# Comparing nanobody variants against a bacterial HEPN domain-containing protein

The target was a HEPN domain-containing protein from bacteria.

Target sequence: MRDETVEWITQAEYDIDTAQAMFDAGRYIYSVFMSHLAIEKSLKAMVVEYLGEAPPKTHNLIYLLKLCKVELSDSQVRFIAQLNTAAVAIRYPDELKILIEQYPSSIAEKYLENAREVVKCLKQKAN

Starting nanobody, numbered sequentially rather than by an antibody scheme: QVQLVESGGGLVQPGGSLRLSCAASRSLSSGDLVGWYRQAPGKERESVASHAENEPLVYADSVKGRFTISRDNAKNTVYLQMNSLKPEDTAVYYCTTFSFRDRDASWGQGTQVTVSS

Folding the sequences together gives this model.
Amino acid sequence: MRDETVEWITQAEYDIDTAQAMFDAGRYIYSVFMSHLAIEKSLKAMVVEYLGEAPPKTHNLIYLLKLCKVELSDSQVRFIAQLNTAAVAIRYPDELKILIEQYPSSIAEKYLENAREVVKCLKQKAN
Amino acid sequence: QVQLVESGGGLVQPGGSLRLSCAASRSLSSGDLVGWYRQAPGKERESVASHAENEPLVYADSVKGRFTISRDNAKNTVYLQMNSLKPEDTAVYYCTTFSFRDRDASWGQGTQVTVSS
């Protein structure tokens, strides 16, 4: 791995740990948003490793996934698309109270588990 | 990006009180999450208290009624008032914030709280 790739992955793993801390505190929308940041950094690591270039300044996970051309399962790709939409809704909610109700612990736990597996998968593919 | 500095830790007798402060390097927005976590030697880090404006406060069961989280947006400071301290409250206490504007979470370096006779 390139030194810059290692740095991106290290920060992604730090973000997953933070997402877990927020989930453990019952702060589910914040846990979901940190999961998005972790995958964003993991995908930027793949852009650096495979393309040898600085990743674009974007938060769009689907754009980054298409750019690095990494193979993930169909379910992981669907999850990334779902997470991409969730992060926008969480950042710009129409009504915060309604948004919070859409992310009970069971939903947030699935987002966190899926995000952890994607980060792990991408880290392995960078080796 | 946001730097956090905790202060107010120290050595205190059981039943005593401490007030932890967490100074943020810049403004905290109303939508930002602030919280306190602690880690005792050999144990997992655990949530103590968290605050987001317009949401209920959240406390760990072990500290309810004894600890109070608050924030002063004018001073960019988060507080943890700890009363009726017990030896099991001995830990390093970490302040954290999450900012949607910065798209980042920040953690302080921690402040040691030791409750011992």
């Amino acid at each position: 791995m390139r030194d810059e790739t290692v740095e991106w992955i290290t920060q992604a793993e730090y973000d997953i740990d933070t997402a877990q801390a927020m989930f453990d505190a019952g702060r589910y929308i914040y846990s979901v948003f940190m999961s998005h940041l972790a995958i964003e950094k993991s995908l930027k690591a793949m852009v650096v490793e495979y393309l040898g270039e600085a990743p674009p300044k974007t938060h769009n996970l689907i754009y980054l996934l298409k750019l690095c051309k990494v193979e993930l399962s169909d379910s992981q790709v669907r999850f990334i698309a779902q997470l991409n939409t969730a992060a926008v809704a969480i950042r710009y909610p129409d009504e915060l109270k309604i948004l919070i109700e859409q992310y009970p612990s069971s939903i947030a736990e699935k987002y966190l588990e899926n995000a952890r597996e994607v980060v792990k998968c991408l880290k392995q593919k960078a080796n | 990006q946001v730097q956090l500095v905790e202060s107010g830790g120290g050595l205190v007798q059981p039943g005593g009180s401490l007030r932890l402060s967490c100074a943020a390097s810049r403004s905290l927005s109303s939508g930002d999450l602030v919280g306190w976590y602690r880690q005792a030697p050999g144990k997992e880090r655990e949530s103590v208290a968290s605050h987001a404006e317009n949401e209920p406060l959240v406390y760990a069961d072990s500290v309810k009624g004894r600890f109070t989280i608050s924030r002063d947006n004018a001073k960019n400071t988060v507080y943890l008032q700890m009363n009726s301290l017990k030896p099991e409250d001995t830990a390093v206490y970490y302040c954290t914030t999450f900012s949607f504007r910065d798209r980042d979470a920040s953690w302080g370096q921690g402040t040691q709280v030791t409750v011992s006779s």

All structures and outcomes here are computed predictions, and none has been checked by experiment.

## Design 1: Positions 57 and 100

With aspartate in place of Leu57 and tyrosine in place of Phe100, the binder ranked far lower than the starting nanobody, which remained the reference, the best design so far. Leu57, in CDR2, had only grazed target Arg27, whereas Phe100, in CDR3, had rested against target Tyr30 and Arg91. The variant could not be placed reliably, so its contacts were unknown. Both replacements added polarity, and either could have been responsible.

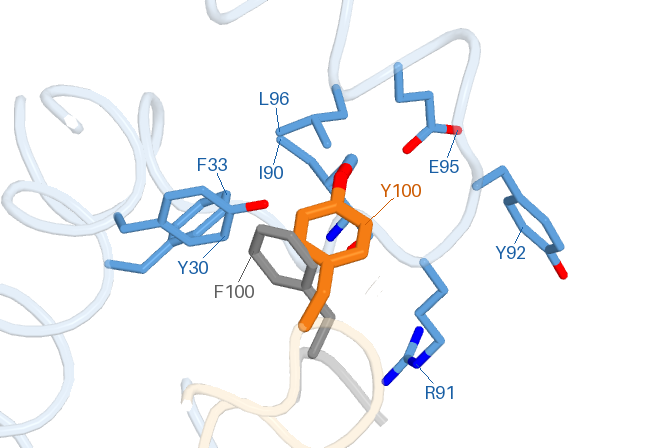
Tyrosine in place of binder Phe100 near target Tyr30, Phe33, Ile90 and Arg91, with the old side chain gray, the new one orange and target residues blue. Only one of the repeated predictions is pictured each time, with dashes for its possible hydrogen bonds; the text counts only contacts that most of the models share.

## Design 2: Positions 52 and 103

Serine in place of Ala52, together with histidine in place of Arg103, was predicted to destabilize the complex, and neither was kept. In CDR2, Ser52 turned a light touch on target Tyr30 into a hydrogen bond. In CDR3, Arg103 had lain along target Phe33, Leu37 and His59 and formed a salt bridge with Glu40. The shorter, mostly neutral histidine no longer reached Leu37 and offered Glu40 only a hydrogen bond. That loss may have outweighed any gain from serine, although framework contacts also shifted.

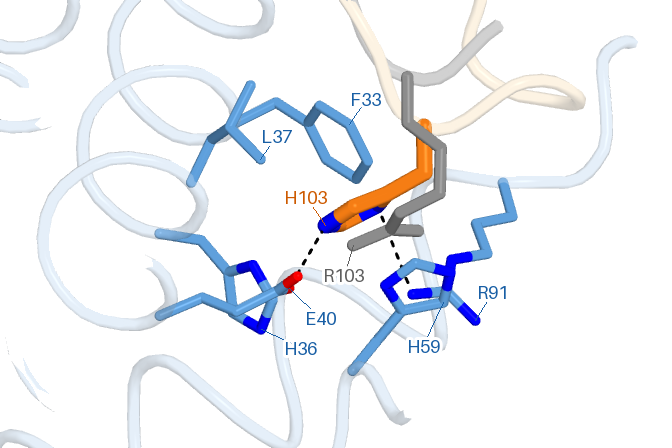
Histidine in place of binder Arg103, with target Phe33, Leu37, Glu40 and His59.

## Design 3: Positions 50 and 98

Predicted affinity fell sharply with alanine in place of Ser50 and leucine in place of Phe98. In the reference, which stood, Ser50 of CDR2 hydrogen-bonded to target Arg27, and Phe98 of CDR3 sat among target Met22, Tyr30, Phe33 and Met34. No dependable binding arrangement emerged for the variant. Removing the hydroxyl, shrinking the hydrophobic side chain, or both could have caused the drop.

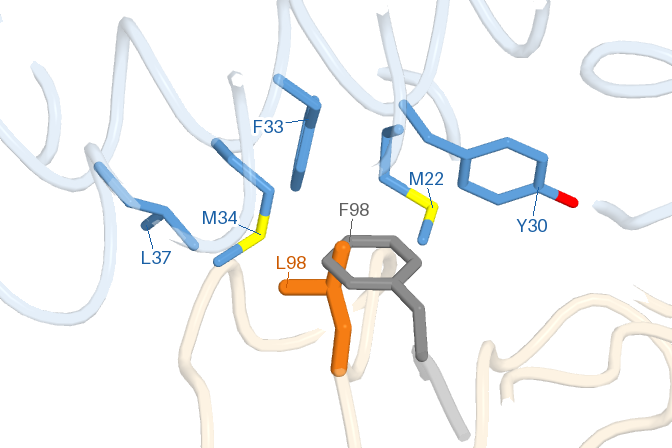
Leucine in place of binder Phe98, with target Met22, Tyr30, Phe33 and Met34.

## Design 4: Positions 33 and 56

This design carried aspartate in place of Leu33 and tyrosine in place of Pro56. It ranked far worse and was dropped. Leu33, in CDR1, had leaned on target Met22, Arg27 and Tyr30, while the backbone of Pro56, in CDR2, had hydrogen-bonded to Arg27. The new complex was too uncertain to read. A carboxylate plausibly suited the methionine and aromatic ring poorly, though losing proline might also have loosened CDR2.

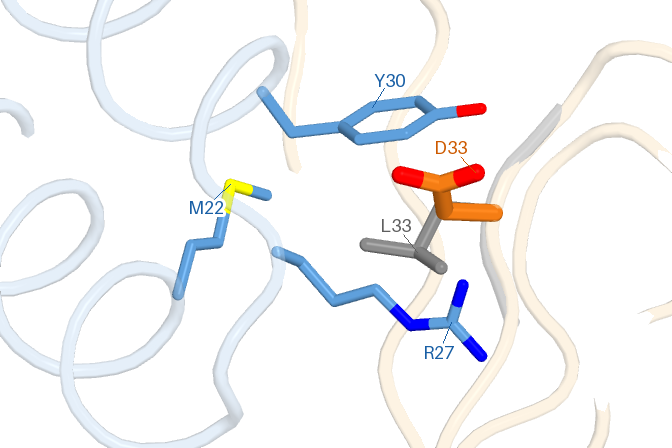
Aspartate in place of binder Leu33, overlaid on the reference pose beside target Met22, Arg27 and Tyr30.

## Design 5: Positions 31 and 53

With phenylalanine in place of Gly31 and arginine in place of Glu53, the binder ranked far higher and became the reference. Gly31, in CDR1, had made a backbone hydrogen bond to target Tyr30. Phe31 had no lasting contact, but neighboring binder Asp32 now supplied such a bond and also pressed against Tyr30. In CDR2, Arg53 merely brushed target Tyr30 and Leu96, where glutamate had made no consistent contact.

The new side chains' own contacts thus explained little. A shift in CDR1 may have helped, but neither replacement could be credited alone.

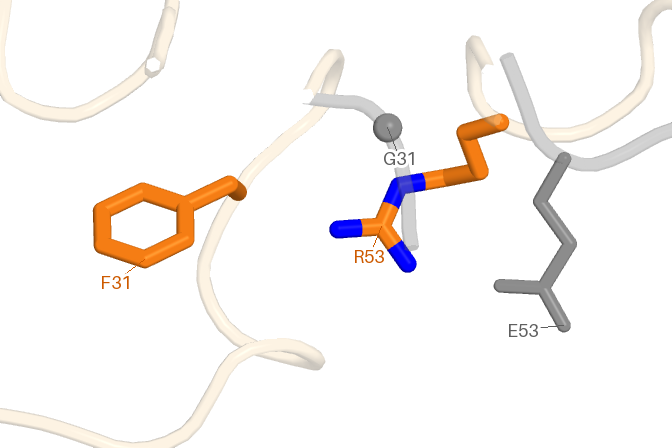
Phenylalanine in place of binder Gly31 and arginine in place of Glu53, with no target residue near enough to draw.

## Design 6: Positions 57 and 100

Alanine in place of Leu57 and tyrosine in place of Phe100 were expected to reduce affinity greatly, so the reference held. Leu57 had still only skimmed target Arg27, while Phe100 had nestled against target Ile29, Tyr30, Phe33 and Ile90. The variant's position on the target was unresolved. Tyr100 was shared with design 1, suggesting that its hydroxyl was unwelcome in these largely nonpolar surroundings.

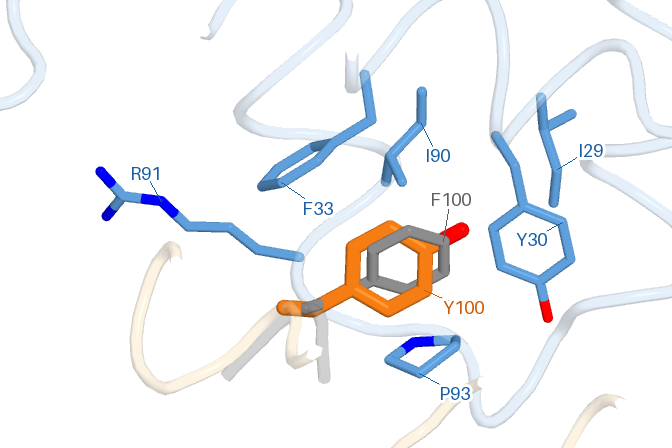
Tyrosine in place of binder Phe100, with target Ile29, Tyr30, Phe33 and Ile90.

## Design 7: Positions 57 and 101

A design with tyrosine in place of Leu57 and tryptophan in place of Arg101 ranked much lower and was set aside. Both original residues were peripheral, with Leu57 just reaching target Arg27 and Arg101, in CDR3, just reaching target Arg91. These slight contacts did not explain so large a fall, and there was no trustworthy structure to show what the bulky rings did.

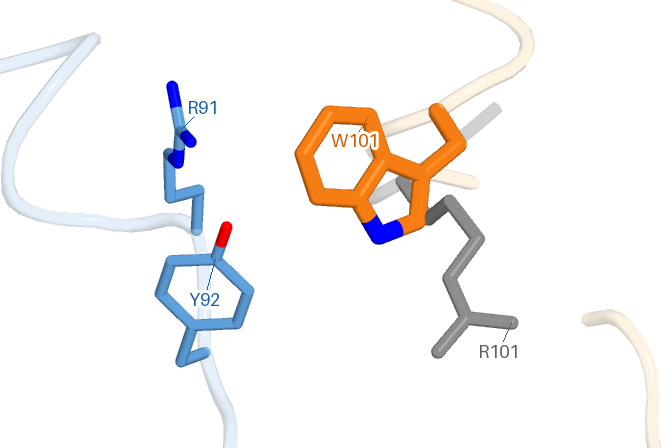
Tryptophan in place of binder Arg101, with target Arg91 and Tyr92.

## Design 8: Positions 33 and 104

Predicted affinity rose with phenylalanine in place of Leu33 and serine in place of Asp104, and both entered the reference. Leu33 had been touching target Arg27 and Tyr30, having lost Met22 in design 5. Binder Phe33 reached Met22 as well, suggesting that a broad ring covered this patch better. In CDR3, Asp104 had grazed the target's own Phe33, whereas Ser104 made no persistent contact. Removing that charge might also have contributed. Meanwhile, framework Tyr37 moved from target Tyr14 back to Ala21.

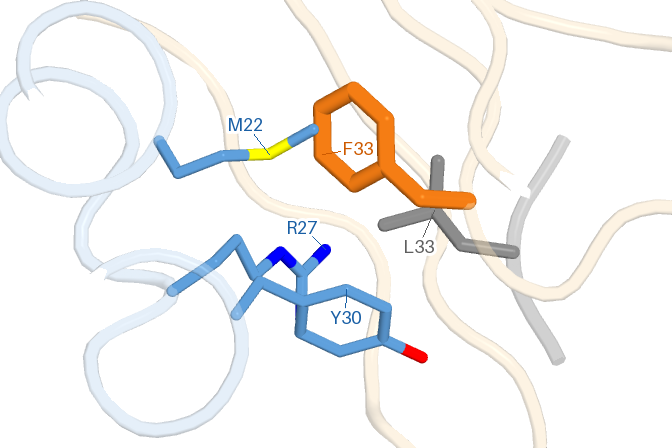
Phenylalanine in place of binder Leu33, with target Met22, Arg27 and Tyr30.

## Design 9: Positions 98 and 100

Lysine in place of Phe98 and methionine in place of Phe100 were predicted to destabilize the complex severely and were not retained. Phe98 had fitted against target Met22, Tyr30, Phe33, Met34 and Leu37, and Phe100 against target Tyr30, Phe33, Ile90 and Arg91. The variant found no convincing placement. Burying a charge in the hydrophobic patch around position 98 was a likely cost, although both rings disappeared at once.

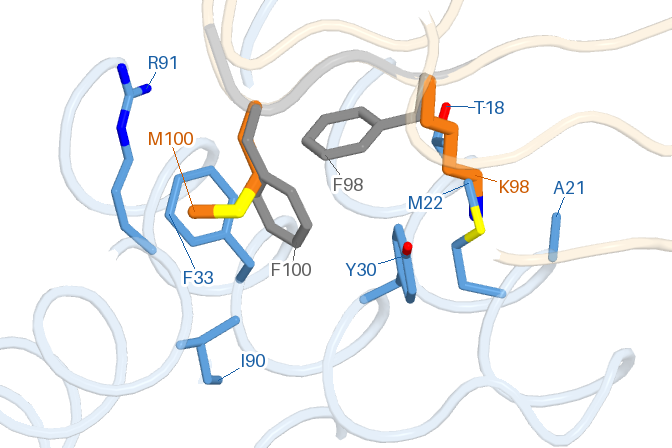
Lysine in place of binder Phe98 and methionine in place of Phe100, overlaid on the reference pose near target Met22, Tyr30, Phe33 and Ile90.

## Design 10: Positions 57 and 98

With isoleucine in place of Leu57 and tyrosine in place of Phe98, the design ranked far worse, leaving the reference unchanged. Ile57 brushed target Arg27 just as leucine had. Tyr98 kept target Tyr30 and Met34 but lost Met22, Phe33 and Leu37, and the salt bridge from framework Arg45 to target Asp17 also disappeared. The added hydroxyl probably kept the ring from seating fully.

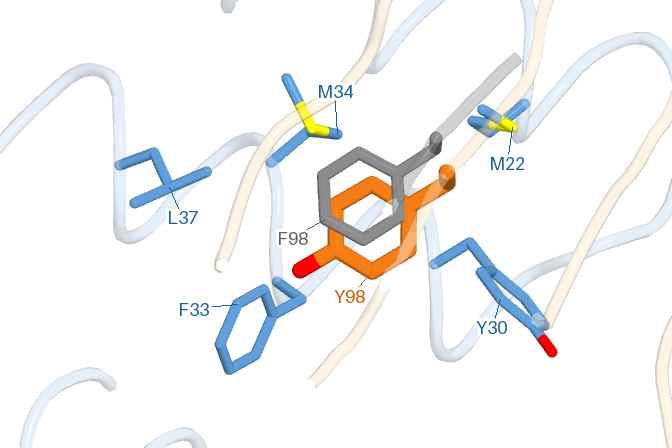
Tyrosine in place of binder Phe98, with target Met22, Tyr30, Phe33, Met34 and Leu37.

## Design 11: Positions 100 and 106

Valine in place of Phe100 and arginine in place of Ser106 left predicted affinity about level, and the reference stayed. Val100 retained the ring's target partners, Tyr30, Phe33, Ile90 and Arg91, although several CDR1 and CDR2 contacts with Tyr30 were traded for others. Position 106, in CDR3, only skimmed target Tyr14 with either side chain. Position 100 apparently did not need an aromatic ring.

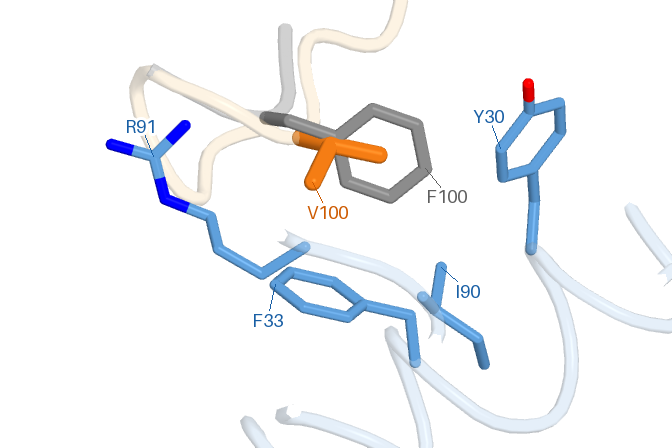
Valine in place of binder Phe100, with target Tyr30, Phe33, Ile90 and Arg91.

## Design 12: Positions 58 and 102

Lysine in place of Val58 and arginine in place of Asp102 were expected to enhance affinity, making this design the reference. In CDR2, Lys58 lay against target Arg27 as valine had, and added a hydrogen bond to the backbone of target Gly26. That bond may have outweighed the repulsion from Arg27's nearby positive charge. Position 102, in CDR3, had no stable contact before or after, but a longer-range effect of its charge reversal remained possible.

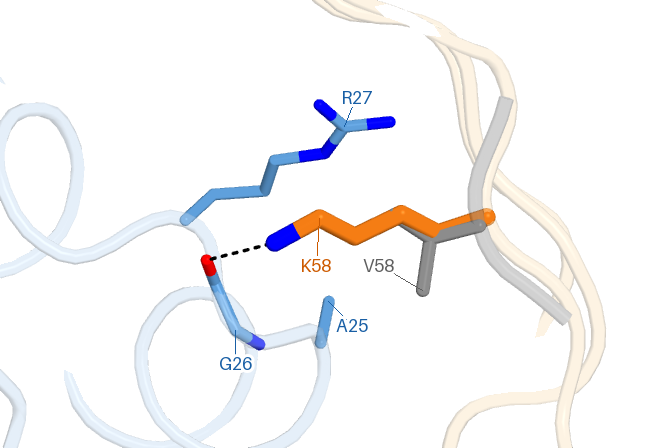
Lysine in place of binder Val58, with target Ala25, Gly26 and Arg27.

## Design 13: Positions 56 and 98

Carrying isoleucine in place of Pro56 and tyrosine in place of Phe98, this design ranked far lower and was dropped. Ile56 preserved the backbone hydrogen bond to target Arg27. Tyr98 held on to target Met22, Phe33 and Met34 but lost Tyr30 and Leu37, while binder Ala105 came away from Met34. As in design 10, tyrosine covered the patch incompletely, making it the likelier cause.

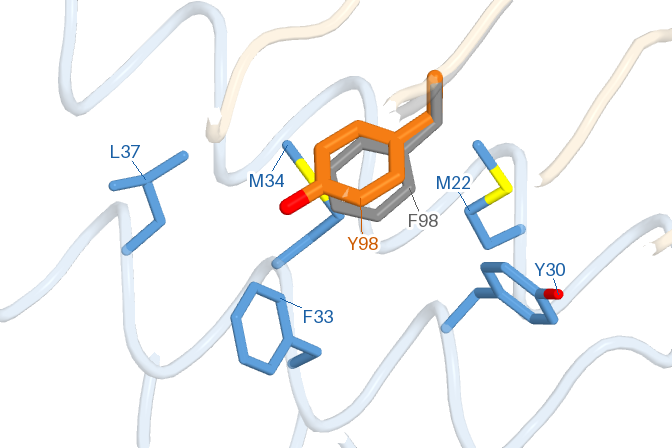
Tyrosine in place of binder Phe98, beside target Met22, Tyr30, Phe33, Met34 and Leu37.

## Design 14: Positions 54 and 101

Predicted affinity hardly moved with glycine in place of Asn54 and leucine in place of Arg101, and neither was adopted. Before and after, position 54 in CDR2 only grazed target Leu96, and position 101 only grazed target Arg91. Neither original side chain seemed to contribute much at the rim of the interface.

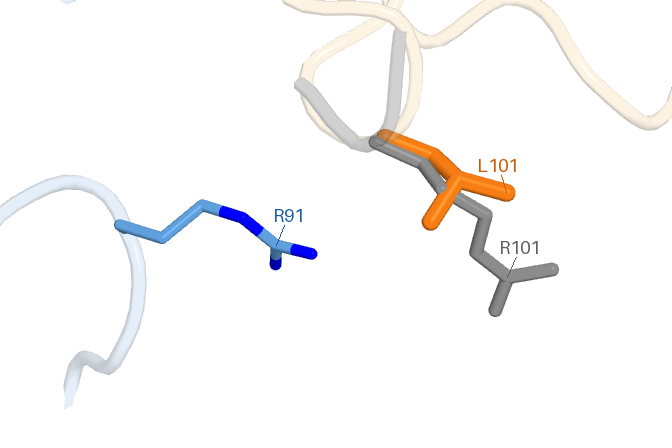
Leucine in place of binder Arg101, with target Arg91.

## Design 15: Positions 54 and 100

Glycine in place of Asn54, now paired with leucine in place of Phe100, ranked about even with the reference, which was retained. Gly54 again brushed target Leu96. Leu100 kept target Tyr30 and Phe33 but gave up Ile90 and Arg91, suggesting that those latter contacts were dispensable.

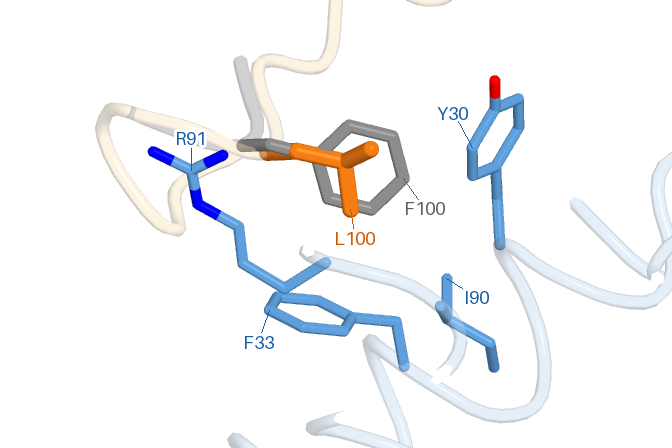
Leucine in place of binder Phe100, with target Tyr30, Phe33, Ile90 and Arg91.

## Design 16: Positions 57 and 100

With alanine in place of Leu57 and leucine in place of Phe100, the ranking was essentially unchanged, and the reference stood. Ala57 kept the faint contact with target Arg27, and Leu100 again rested on only target Tyr30 and Phe33. Ala57 had also appeared in design 6, so its tolerance here pointed to Tyr100 as the problem there, although the references differed.

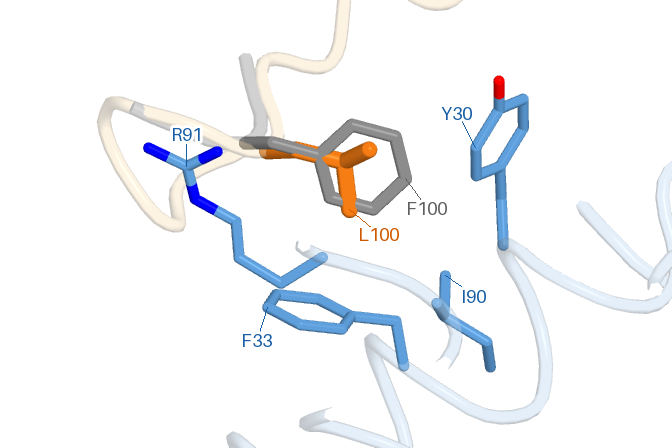
Leucine in place of binder Phe100, beside target Tyr30, Phe33, Ile90 and Arg91.

## What this target wants from a binder

Design 12 was the best overall and ranked far higher than the start. It carried Phe31, Phe33, Arg53, Lys58, Arg102 and Ser104, and its interface was predicted with confidence.

Final sequence: QVQLVESGGGLVQPGGSLRLSCAASRSLSSFDFVGWYRQAPGKERESVASHARNEPLKYADSVKGRFTISRDNAKNTVYLQMNSLKPEDTAVYYCTTFSFRRRSASWGQGTQVTVSS

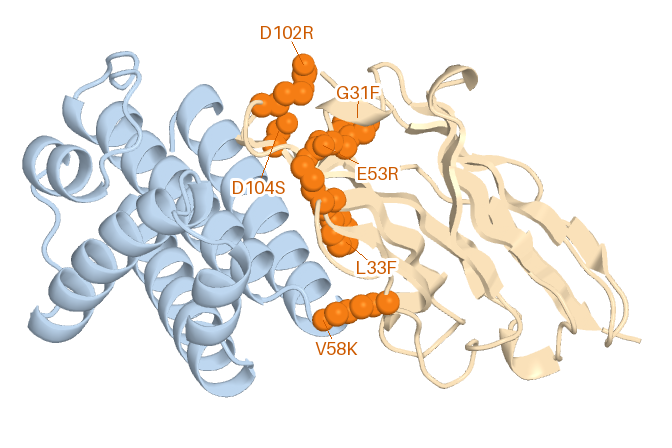
The final complex, with the target pale blue, the binder pale orange and side chains that differ from the start as orange spheres.

The predictions favored a hydrophobic center. That meant phenylalanine at binder position 98 against target Met22, Tyr30, Phe33, Met34 and Leu37, probably another phenylalanine at binder position 33, and a nonpolar side chain at 100, where phenylalanine, valine and leucine ranked alike.

Around this center, they favored polar anchors: binder Arg103 reaching target Glu40, binder Ser50 and Glu55 engaging target Arg27, and binder Lys58 reaching the backbone of target Gly26. Framework Tyr37, Arg45 and Trp107 lined the target helix running from Tyr14 to Ala21, but were never varied.

The predictions argued most consistently against tyrosine at binder positions 98 and 100. With less certainty, since each appeared in only one paired design, they also disfavored aspartate at 33, lysine or leucine at 98, histidine at 103, and large aromatics at 57 and 101 together.